Student: How does a binder grip a surface where exposed phenylalanines and small helical side chains lie among charged groups? That is the problem at this site on the USG-1 protein homolog from Azotobacter vinelandii.

The target is: MSPAIDIAIVGATGTVGAAIVEILEERDFPVGQLHLLASPASAGKSVSFKGRNLRVKSIEAFDFAQVRLVFFAAGQAVTRQYASQARAAGCMLVDLSGALPLQQAPRVVAEVNPQVLEKLEAPCQVTSPASQVVALALALAPLRPLVRWRHLGVTACLPVSSLGREGVAELARQTTELLNGRPPKPRFFDRQIAFNLLGRVGDSDTAGHTGLERRLVEESRQVLDAPELKISVTCLMAPVFFGDSLSLAVQASQAIDPSAVRAALERAPGLELIEPDDCPTVIGDAVGQDVAYVGRVRTGVDDACELDLWIASDNVRKGSALNAVQLAELLIKQGR

The starting minibinder, of 97 residues, is: SEDQVMELFYRALRIWFIAFRLMRQGDKEGAIKKLEEAKKIFEEIKRLDPSNPEIKELVKKIDELIEEVKRGDPNALEKVEEFLTELFEIFYELMES

Folding the sequences together gives this model.
């Protein structure tokens, strides 16, 4: 049994931070003392953990020397502000925001590239990548030995929960407004999201790409160990509360055998292959689950060198909090 | 506060979708566990607006639903779906107050 570890969770009252607390309890992670940290405005709230009530503390006065492991589950600005202090105190860091550089805090998906953790210098810094990268990597990593890839096309349908509780609240509000015959009043989004699709998430740079789209390209290359892979990404906001849905199109240099692909997916860790005549959904399959779901596996209409597939995954659990806890479990097993 | 209402709604909505899936899969024990978790959230919502008759009725309906799931009532799944509409209405009212 692993010895108990003192832990801090930064962003403990947020969507992902709360899920980390839940998963640490569910998996019986060897938690010593658990420090729940948030902004001064959120401090003082009470959170249940293993039958105890823990009070959320302000991060501003926290001494990171008290803990060995820190989860950064708040925004990028918070990670940038406090990560150096935590590292200087000797803490292992698991960042979920993506604020830390790829070379210093590599992106790791527990079932895909766990060997990266073995190469890290102490104190270790690692990033759980964007939830969409977790999902696509689980499906695509098993396929890398089968064919030589030339291009990857990704359309990612993001749930409003990817923007936090405010996004969820606004979809609910707009839906209720419209169903009661009232005009929707956008407050968090700049327009109607209920019964709509928004073909961009966040602001575009001068070349027309959003930060999230560039992040998915960079992180996918690192996680898949495919630095030369050409990747095209469109992230859209769907009127869906929870769960990432992804359409993937892989272009290979040779004809793809669908039977070999399905066999690889059936054996893949962290992944569930849906029956051939069905398609996974976020509500029907993925939300609340520890695996990503893949289906609609087929070659291109006129191209045996193209492979198309669909993924549904829980953006909060498997795509974020669960992967982060799994990284921490791996670090502890290594005696780190 | 509005942060409290958004937190409670987020937790309730997510738990409700998980309970719904578990019921469709025939996992009665898992569904009951999630419905019990949701009940705690609605008790907390009731404390925020204790005089609201819709919130009081929601707490009662959750208890009835848990008992229906325990006894294998074939209509329990449909009732979980119907409850989601009421959850959205309560959330909307709390956010507008």
């Amino acid at each position: 049994m692993s010895p108990a570890i003192d832990i801090a969770i930064v962003g403990a009252t947020g969507t992902v931070g709360a899920a980390i607390v839940e998963i640490l309890e569910e998996r019986d992670f060897p938690v010593g003392q658990l420090h729940l940290l948030a902004s001064p405005a959120s401090a003082g709230k009470s959170v249940s953990f293993k039958g105890r009530n823990l009070r959320v503390k302000s991060i501003e006065a926290f001494d990171f020397a008290q803990v060995r492991l820190v989860f950064f589950a708040a925004g990028q600005a918070v990670t940038r502000q406090y990560a150096s202090q935590a590292r200087a105190a000797g803490c292992m860091l698991v960042d979920l925001s993506g604020a830390l550089p790829l070379q210093q805090a590599p992106r790791v998906v527990a079932e895909v590239n766990p060997q990266v953790l073995e190469k890290l210098e102490a104190p270790c810094q690692v990033t759980s990548p964007a939830s969409q990268v977790v999902a696509l990597a689980l499906a695509l990593a098993p396929l890398r030995p089968l064919v030589r890839w030339r291009h990857l096309g990704v359309t990612a349908c993001l749930p409003v929960s990817s923007l936090g509780r405010e996004g969820v609240a606004e979809l609910a509000r707009q839906t209720t407004e419209l169903l009661n015959g009232r005009p929707p009043k956008p407050r968090f989004f700049d327009r109607q999201i209920a019964f709509n699709l928004l073909g961009r998430v966040g602001d575009s740079d001068t070349a027309g790409h959003t930060g999230l789209e560039r992040r998915l390209v960079e992180e996918s290359r690192q996680v898949l160990d495919a630095p030369e892979l050409k990747i095209s990404v469109t992230c859209l906001m769907a009127p869906v509360f929870f769960g990432d849905s992804l359409s993937l199109a892989v272009q290979a240099s040779q004809a793809i055998d669908p039977s070999a692909v399905r066999a690889a997916l059936e054996r893949a860790p962290g992944l569930e292959l849906i029956e051939p005549d069905d398609c996974p959904t976020v509500i029907g399959d993925a939300v609340g689950q520890d695996v990503a779901y893949v289906g609609r596996v087929r070659t291109g209409v006129d191209d045996a060198c193209e492979l198309d597939l669909w993924i549904a995954s829980d953006n909060v659990r498997k795509g974020s909090a669960l992967n982060a806890v799994q990284l921490a479990e791996l670090l502890i097993k290594q005696g780190r | 506060s509005e942060d409290q209402v958004m937190e409670l709604f987020y937790r309730a909505l997510r738990i409700w979708f998980i309970a719904f899936r578990l019921m469709r899969q025939g996992d009665k024990e898992g569904a009951i566990k999630k419905l019990e978790e949701a009940k705690k959230i609605f008790e907390e919502i009731k404390r925020l607006d204790p005089s609201n008759p819709e919130i009081k009725e929601l707490v009662k309906k959750i208890d009835e639903l848990i008992e229906e799931v325990k006894r294998g009532d074939p209509n329990a799944l449909e009732k979980v779906e119907e409850f989601l509409t009421e959850l959205f209405e309560i959330f909307y009212e709390l956010m507008e107050s």

Tutor: It must cover nonpolar surface while leaving charges with partners or water, here using helices 1 and 4. Every structure and binding effect we discuss is computed rather than measured. Each variant is compared with the parent, the best design so far.

Student: Take asparagine in place of binder Tyr10 and Arg21, and phenylalanine in place of Arg14. Tyr10 touches target Thr15, Arg165, Val168 and Phe242; Arg14 meets Phe242 and pairs with Asp314; Arg21 lies along a target loop, hydrogen-bonding to Val287's backbone. My colleague expects poorer binding. Do you?

Tutor: Yes, predicted binding is far poorer, with no reliable pose. Losing those packing and polar contacts together probably explains it, though no single substitution can be blamed.

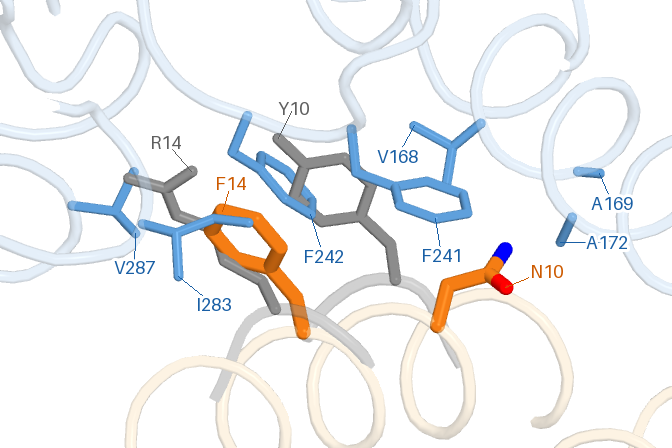
Phenylalanine replacing Arg14 and asparagine replacing Tyr10 are overlaid near target Phe241 and Phe242, with old side chains gray, new ones orange and target residues blue. Each close-up shows one of several predicted models, with close polar atoms joined by dashes; some don't hold up in repeat predictions, and the text doesn't count them.

Student: How is binding affected by leucine in place of binder Lys39, Val59 and Phe91? Only Phe91 has steady target contacts, with Ala169 and Ala172.

Tutor: Very negatively, in the prediction. The binder finds no convincing placement, so contacts cannot tell us which substitution matters.

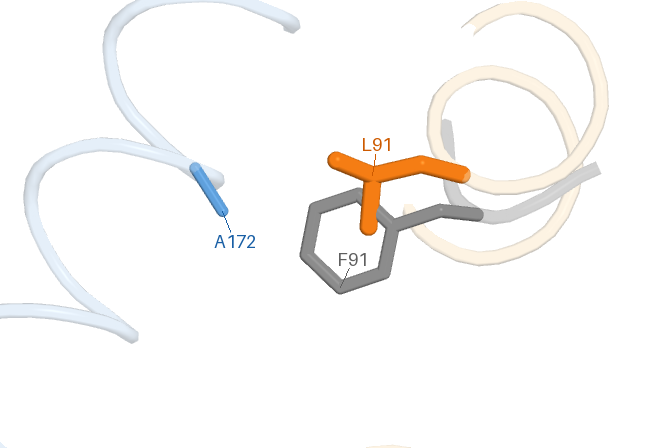
Leucine in place of Phe91, overlaid near target Ala172.

Student: Which way does binding move with phenylalanine in place of Tyr10 and leucine in place of Phe91, changing the rings beside target Arg165 and Ala172?

Tutor: Sharply downward, as modelled, again without a dependable pose. The tyrosine hydroxyl may matter, but its removal is not isolated.

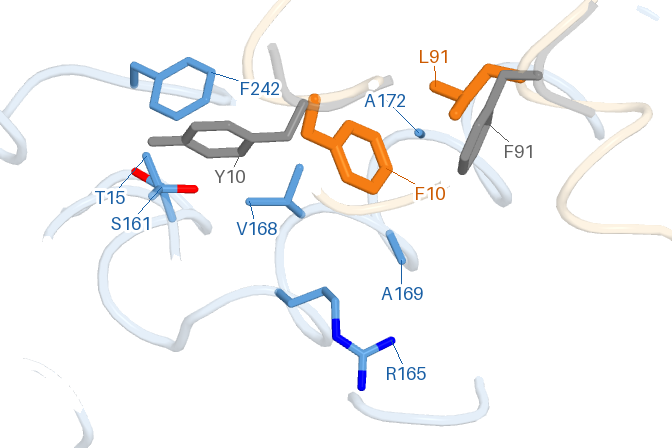
Phenylalanine replacing Tyr10 and leucine replacing Phe91, with target Arg165, Ala172 and Phe242.

Student: I need something at least as good as the parent. Does phenylalanine in place of Val5, with leucine in place of Phe9 and Phe91, clear that bar? Val5 has no steady contact; the two rings cover target Val168, Ala169 and Ala172.

Tutor: Yes, it is predicted to surpass the parent, and replaces it. Leu9 touches target Ala169, while Phe5 and Leu91 make no lasting contact. That leaves the gain unexplained, but shows that Leu91 is tolerable in some combinations.

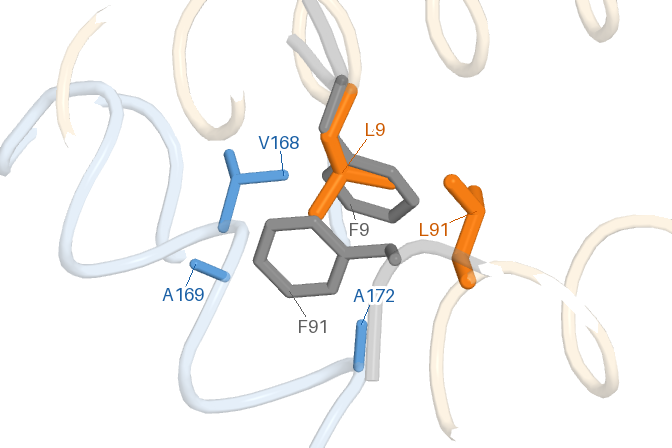
Leucines replacing Phe9 and Phe91, beside target Val168, Ala169 and Ala172.

Student: What's the verdict on valine in place of the noncontacting Phe5, with tryptophan in place of Leu9, which touches target Ala169?

Tutor: Unfavourable: computed binding is far weaker and the pose uncertain. Tryptophan may be too bulky against the target helix, although position 5 could contribute.

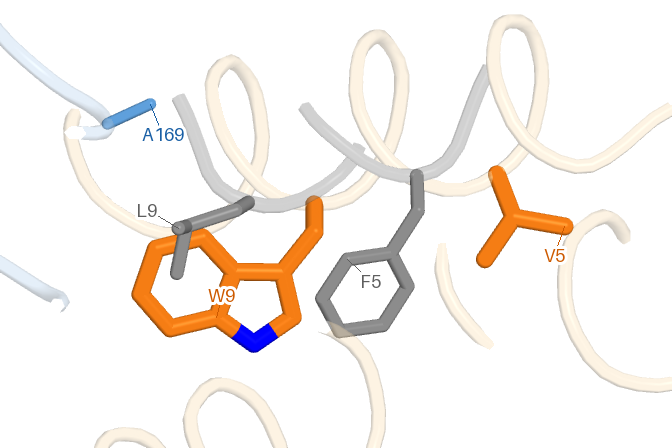
Tryptophan replacing Leu9 and valine replacing Phe5, with target Ala169.

Student: Could leucine in place of Phe5, plus phenylalanine in place of Leu9, Ala12, Ile45 and Leu91, weaken the interaction? Of these, only Leu9 steadily touches the target.

Tutor: Unlikely; the prediction is far stronger, and this becomes the parent. Phe9 again covers target Val168 and Ala172, and Phe91 covers Ala169 and Ala172. Binder Met6 also reaches target Arg165, and Glu89 hydrogen-bonds to target Asn180. Small alanines plausibly leave room for broad rings. Yet the starting design has both rings too, so the advance over it involves Leu5, Phe12 and Phe45 as a group. None holds a target contact; perhaps they improve the binder's own packing.

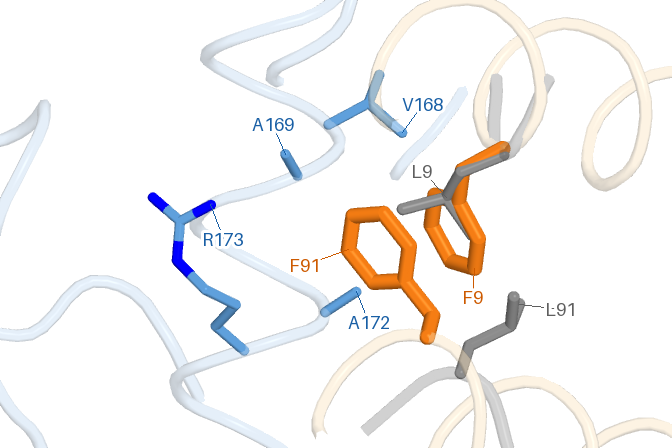
Phenylalanines replacing Leu9 and Leu91, near target Val168, Ala169 and Ala172.

Student: Binder Tyr92 rests against target Arg173, Thr176 and Glu177 and hydrogen-bonds to Arg182. Is it true, as my colleague thinks, that tryptophan in its place binds more poorly?

Tutor: Yes, the prediction agrees. Tryptophan keeps the packing but loses that hydrogen bond, and the Glu89 bond and Phe91's contact with target Ala172 also go. The larger ring may unsettle its neighbours.

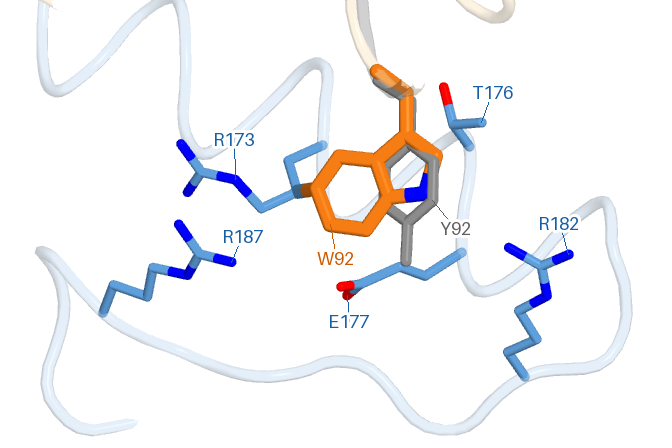
Tryptophan in place of Tyr92, among target Arg173, Thr176, Glu177 and Arg182.

Student: How is binding affected by isoleucine in place of Phe91, over the two target alanines?

Tutor: Negatively, as computed. Ile91 has no steady target contact. Binder Phe9 and Met95 gain contact with target Ala169, and Glu2 pairs with target Arg187, apparently without compensating. In this parent, the ring's reach seems useful.

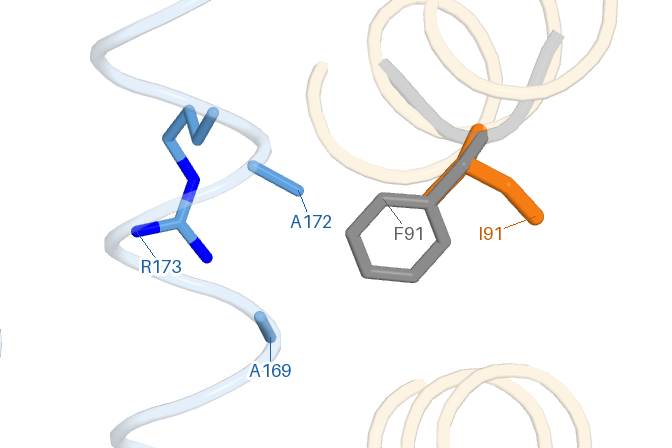
Isoleucine in place of Phe91, with target Ala169, Ala172 and Arg173.

Student: Which direction does binding move with threonine in place of Tyr92, the partner of target Arg182?

Tutor: Downward, by prediction. Threonine only grazes target Arg173 and Thr176. The Arg182 bond disappears, as does binder Glu96's salt bridge to target Arg187, despite new backbone hydrogen bonds elsewhere. Both replacements suggest that tyrosine's combination of ring size and hydroxyl suits this spot.

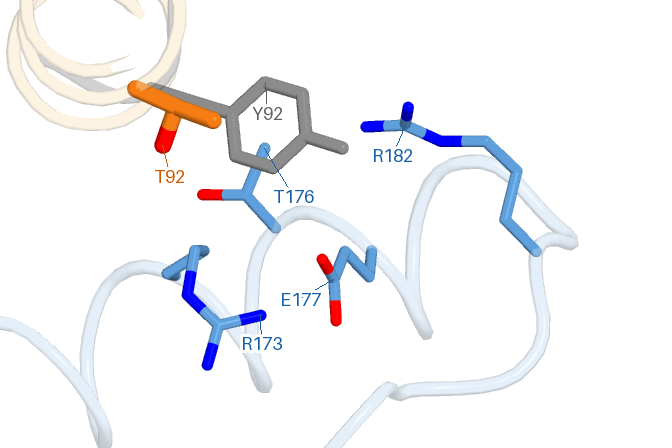
Threonine in place of Tyr92, near target Arg173, Thr176 and Arg182.

Student: Does leucine in place of Phe83, with tryptophan in place of Thr85, at least match the parent? Neither old residue has a steady target contact.

Tutor: Yes, it slightly surpasses it in predicted binding and is carried forward. Trp85 lies against target Thr176 and Leu179, plausibly extending the nonpolar interface, though Leu83 may share the credit.

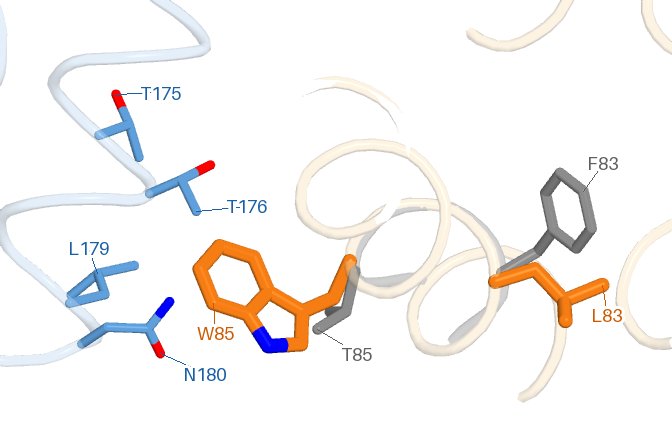
Tryptophan replacing Thr85 and leucine replacing Phe83, with target Thr176 and Leu179.

Student: What's the verdict on aspartate in place of Glu7, which touches target Arg165, and asparagine in place of Glu89, which now just brushes target Thr176 and Asn180?

Tutor: Neutral. Modelled binding is about unchanged, so the parent stays. Asp7 forms a salt bridge with Arg165, and Asn89 hydrogen-bonds to Asn180. Such bonds may only repay the cost of displacing water.

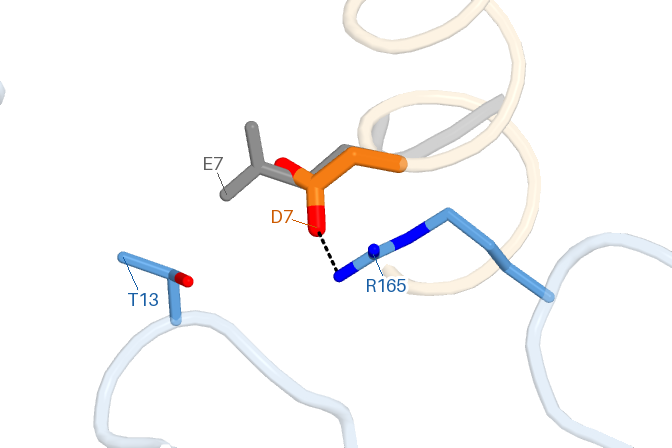
Aspartate in place of Glu7, with target Thr13 and Arg165.

Student: Could methionine in place of Arg24, tyrosine in place of Trp85 and glutamate in place of Met95 weaken binding? Only Trp85 has steady target partners, Thr176 and Leu179.

Tutor: Unlikely; it is expected to stay similar, and the parent remains. Met24 skims target Ile283 and Gly284, while Tyr85 touches Leu179 and hydrogen-bonds to Asn180. Glu95 pairs with target Arg173 and Arg187, but binder Glu96 loses its bridge, so gains and losses may cancel.

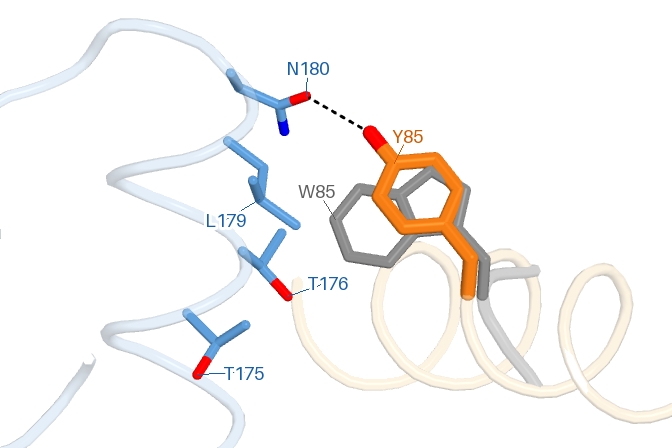
Tyrosine in place of Trp85, near target Thr176, Leu179 and Asn180.

Student: Now take just methionine in place of the noncontacting Arg24 and tyrosine in place of Trp85, beside target Leu179. Is my colleague justified in expecting poorer binding?

Tutor: No, predicted binding is comparable, and the parent stands. Both new side chains touch the target only lightly. Binder Phe20 and Phe88 gain contacts, perhaps offsetting that looser fit. Glu96's bridge disappears here too, so its loss does not require Glu95.

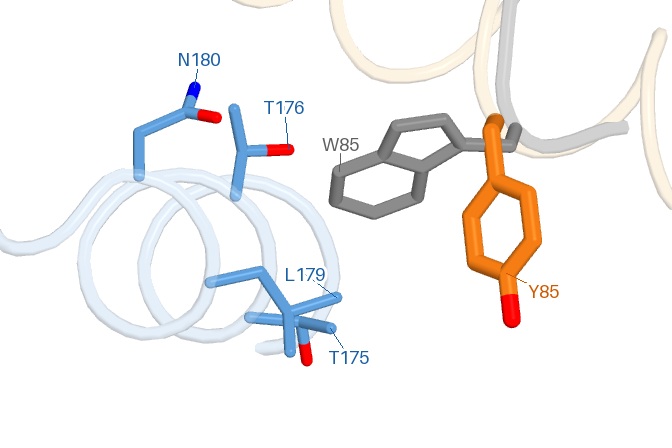
Tyrosine in place of Trp85, with target Thr175, Thr176 and Leu179.

Student: How is binding affected by aspartate in place of Phe88, which meets target Phe241, and glutamine in place of Glu89, which brushes target Thr176 and Asn180?

Tutor: Negatively, according to the prediction. Asp88 hydrogen-bonds to Thr176, but the Phe241 contact and binder Trp85's packing are lost. Gln89 sits much as glutamate does, so exchanging a ring for a charge beside nonpolar surface is the likelier cause.

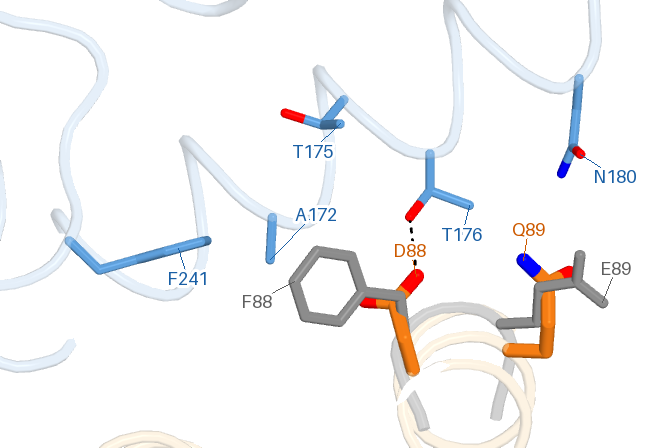
Aspartate replacing Phe88 and glutamine replacing Glu89, near target Thr176, Asn180 and Phe241.

Student: Which design comes out best overall?

Tutor: The one differing from the start by Leu5, Phe12, Phe45, Leu83 and Trp85. It has a confidently modelled interface and far better predicted binding than the starting design.

Its sequence is: SEDQLMELFYRFLRIWFIAFRLMRQGDKEGAIKKLEEAKKIFEEFKRLDPSNPEIKELVKKIDELIEEVKRGDPNALEKVEELLWELFEIFYELMES

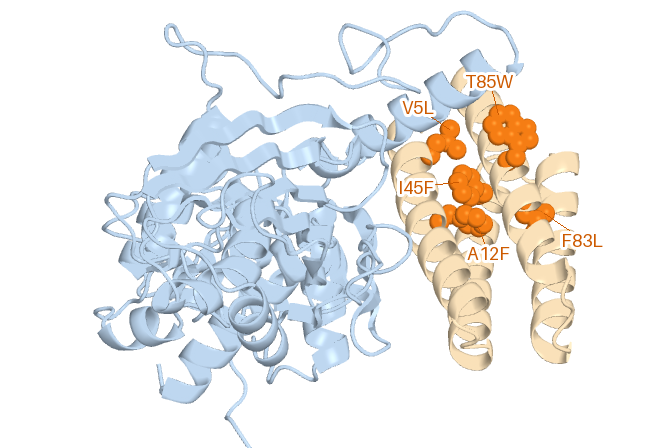
The whole final complex, with the target pale blue, the binder pale orange and side chains that differ from the start as orange spheres.

Student: What does this target want from a binder?

Tutor: The predictions favor a nonpolar, largely aromatic centre. Binder Tyr10, Leu13, Phe17 and Phe88 surround target Phe241 and Phe242, while binder Phe9 and Phe91 cover the helical alanines, although leucines work there in one combination. Position 92 does best with tyrosine, and an aromatic ring at 85 may add a little. Binder Arg14 and Arg21 supply polar anchors to target Asp314 and the loop backbone, though their separate worth is untested. Residues without target contacts also appear to matter.

The predictions discourage replacing Tyr10 and those arginines together, putting isoleucine at 91, or putting tryptophan or threonine at 92. Less certainly, they disfavor phenylalanine at 10, tryptophan at 9 and aspartate at 88. Variants with extra salt bridges or hydrogen bonds around that centre do not reliably improve computed binding.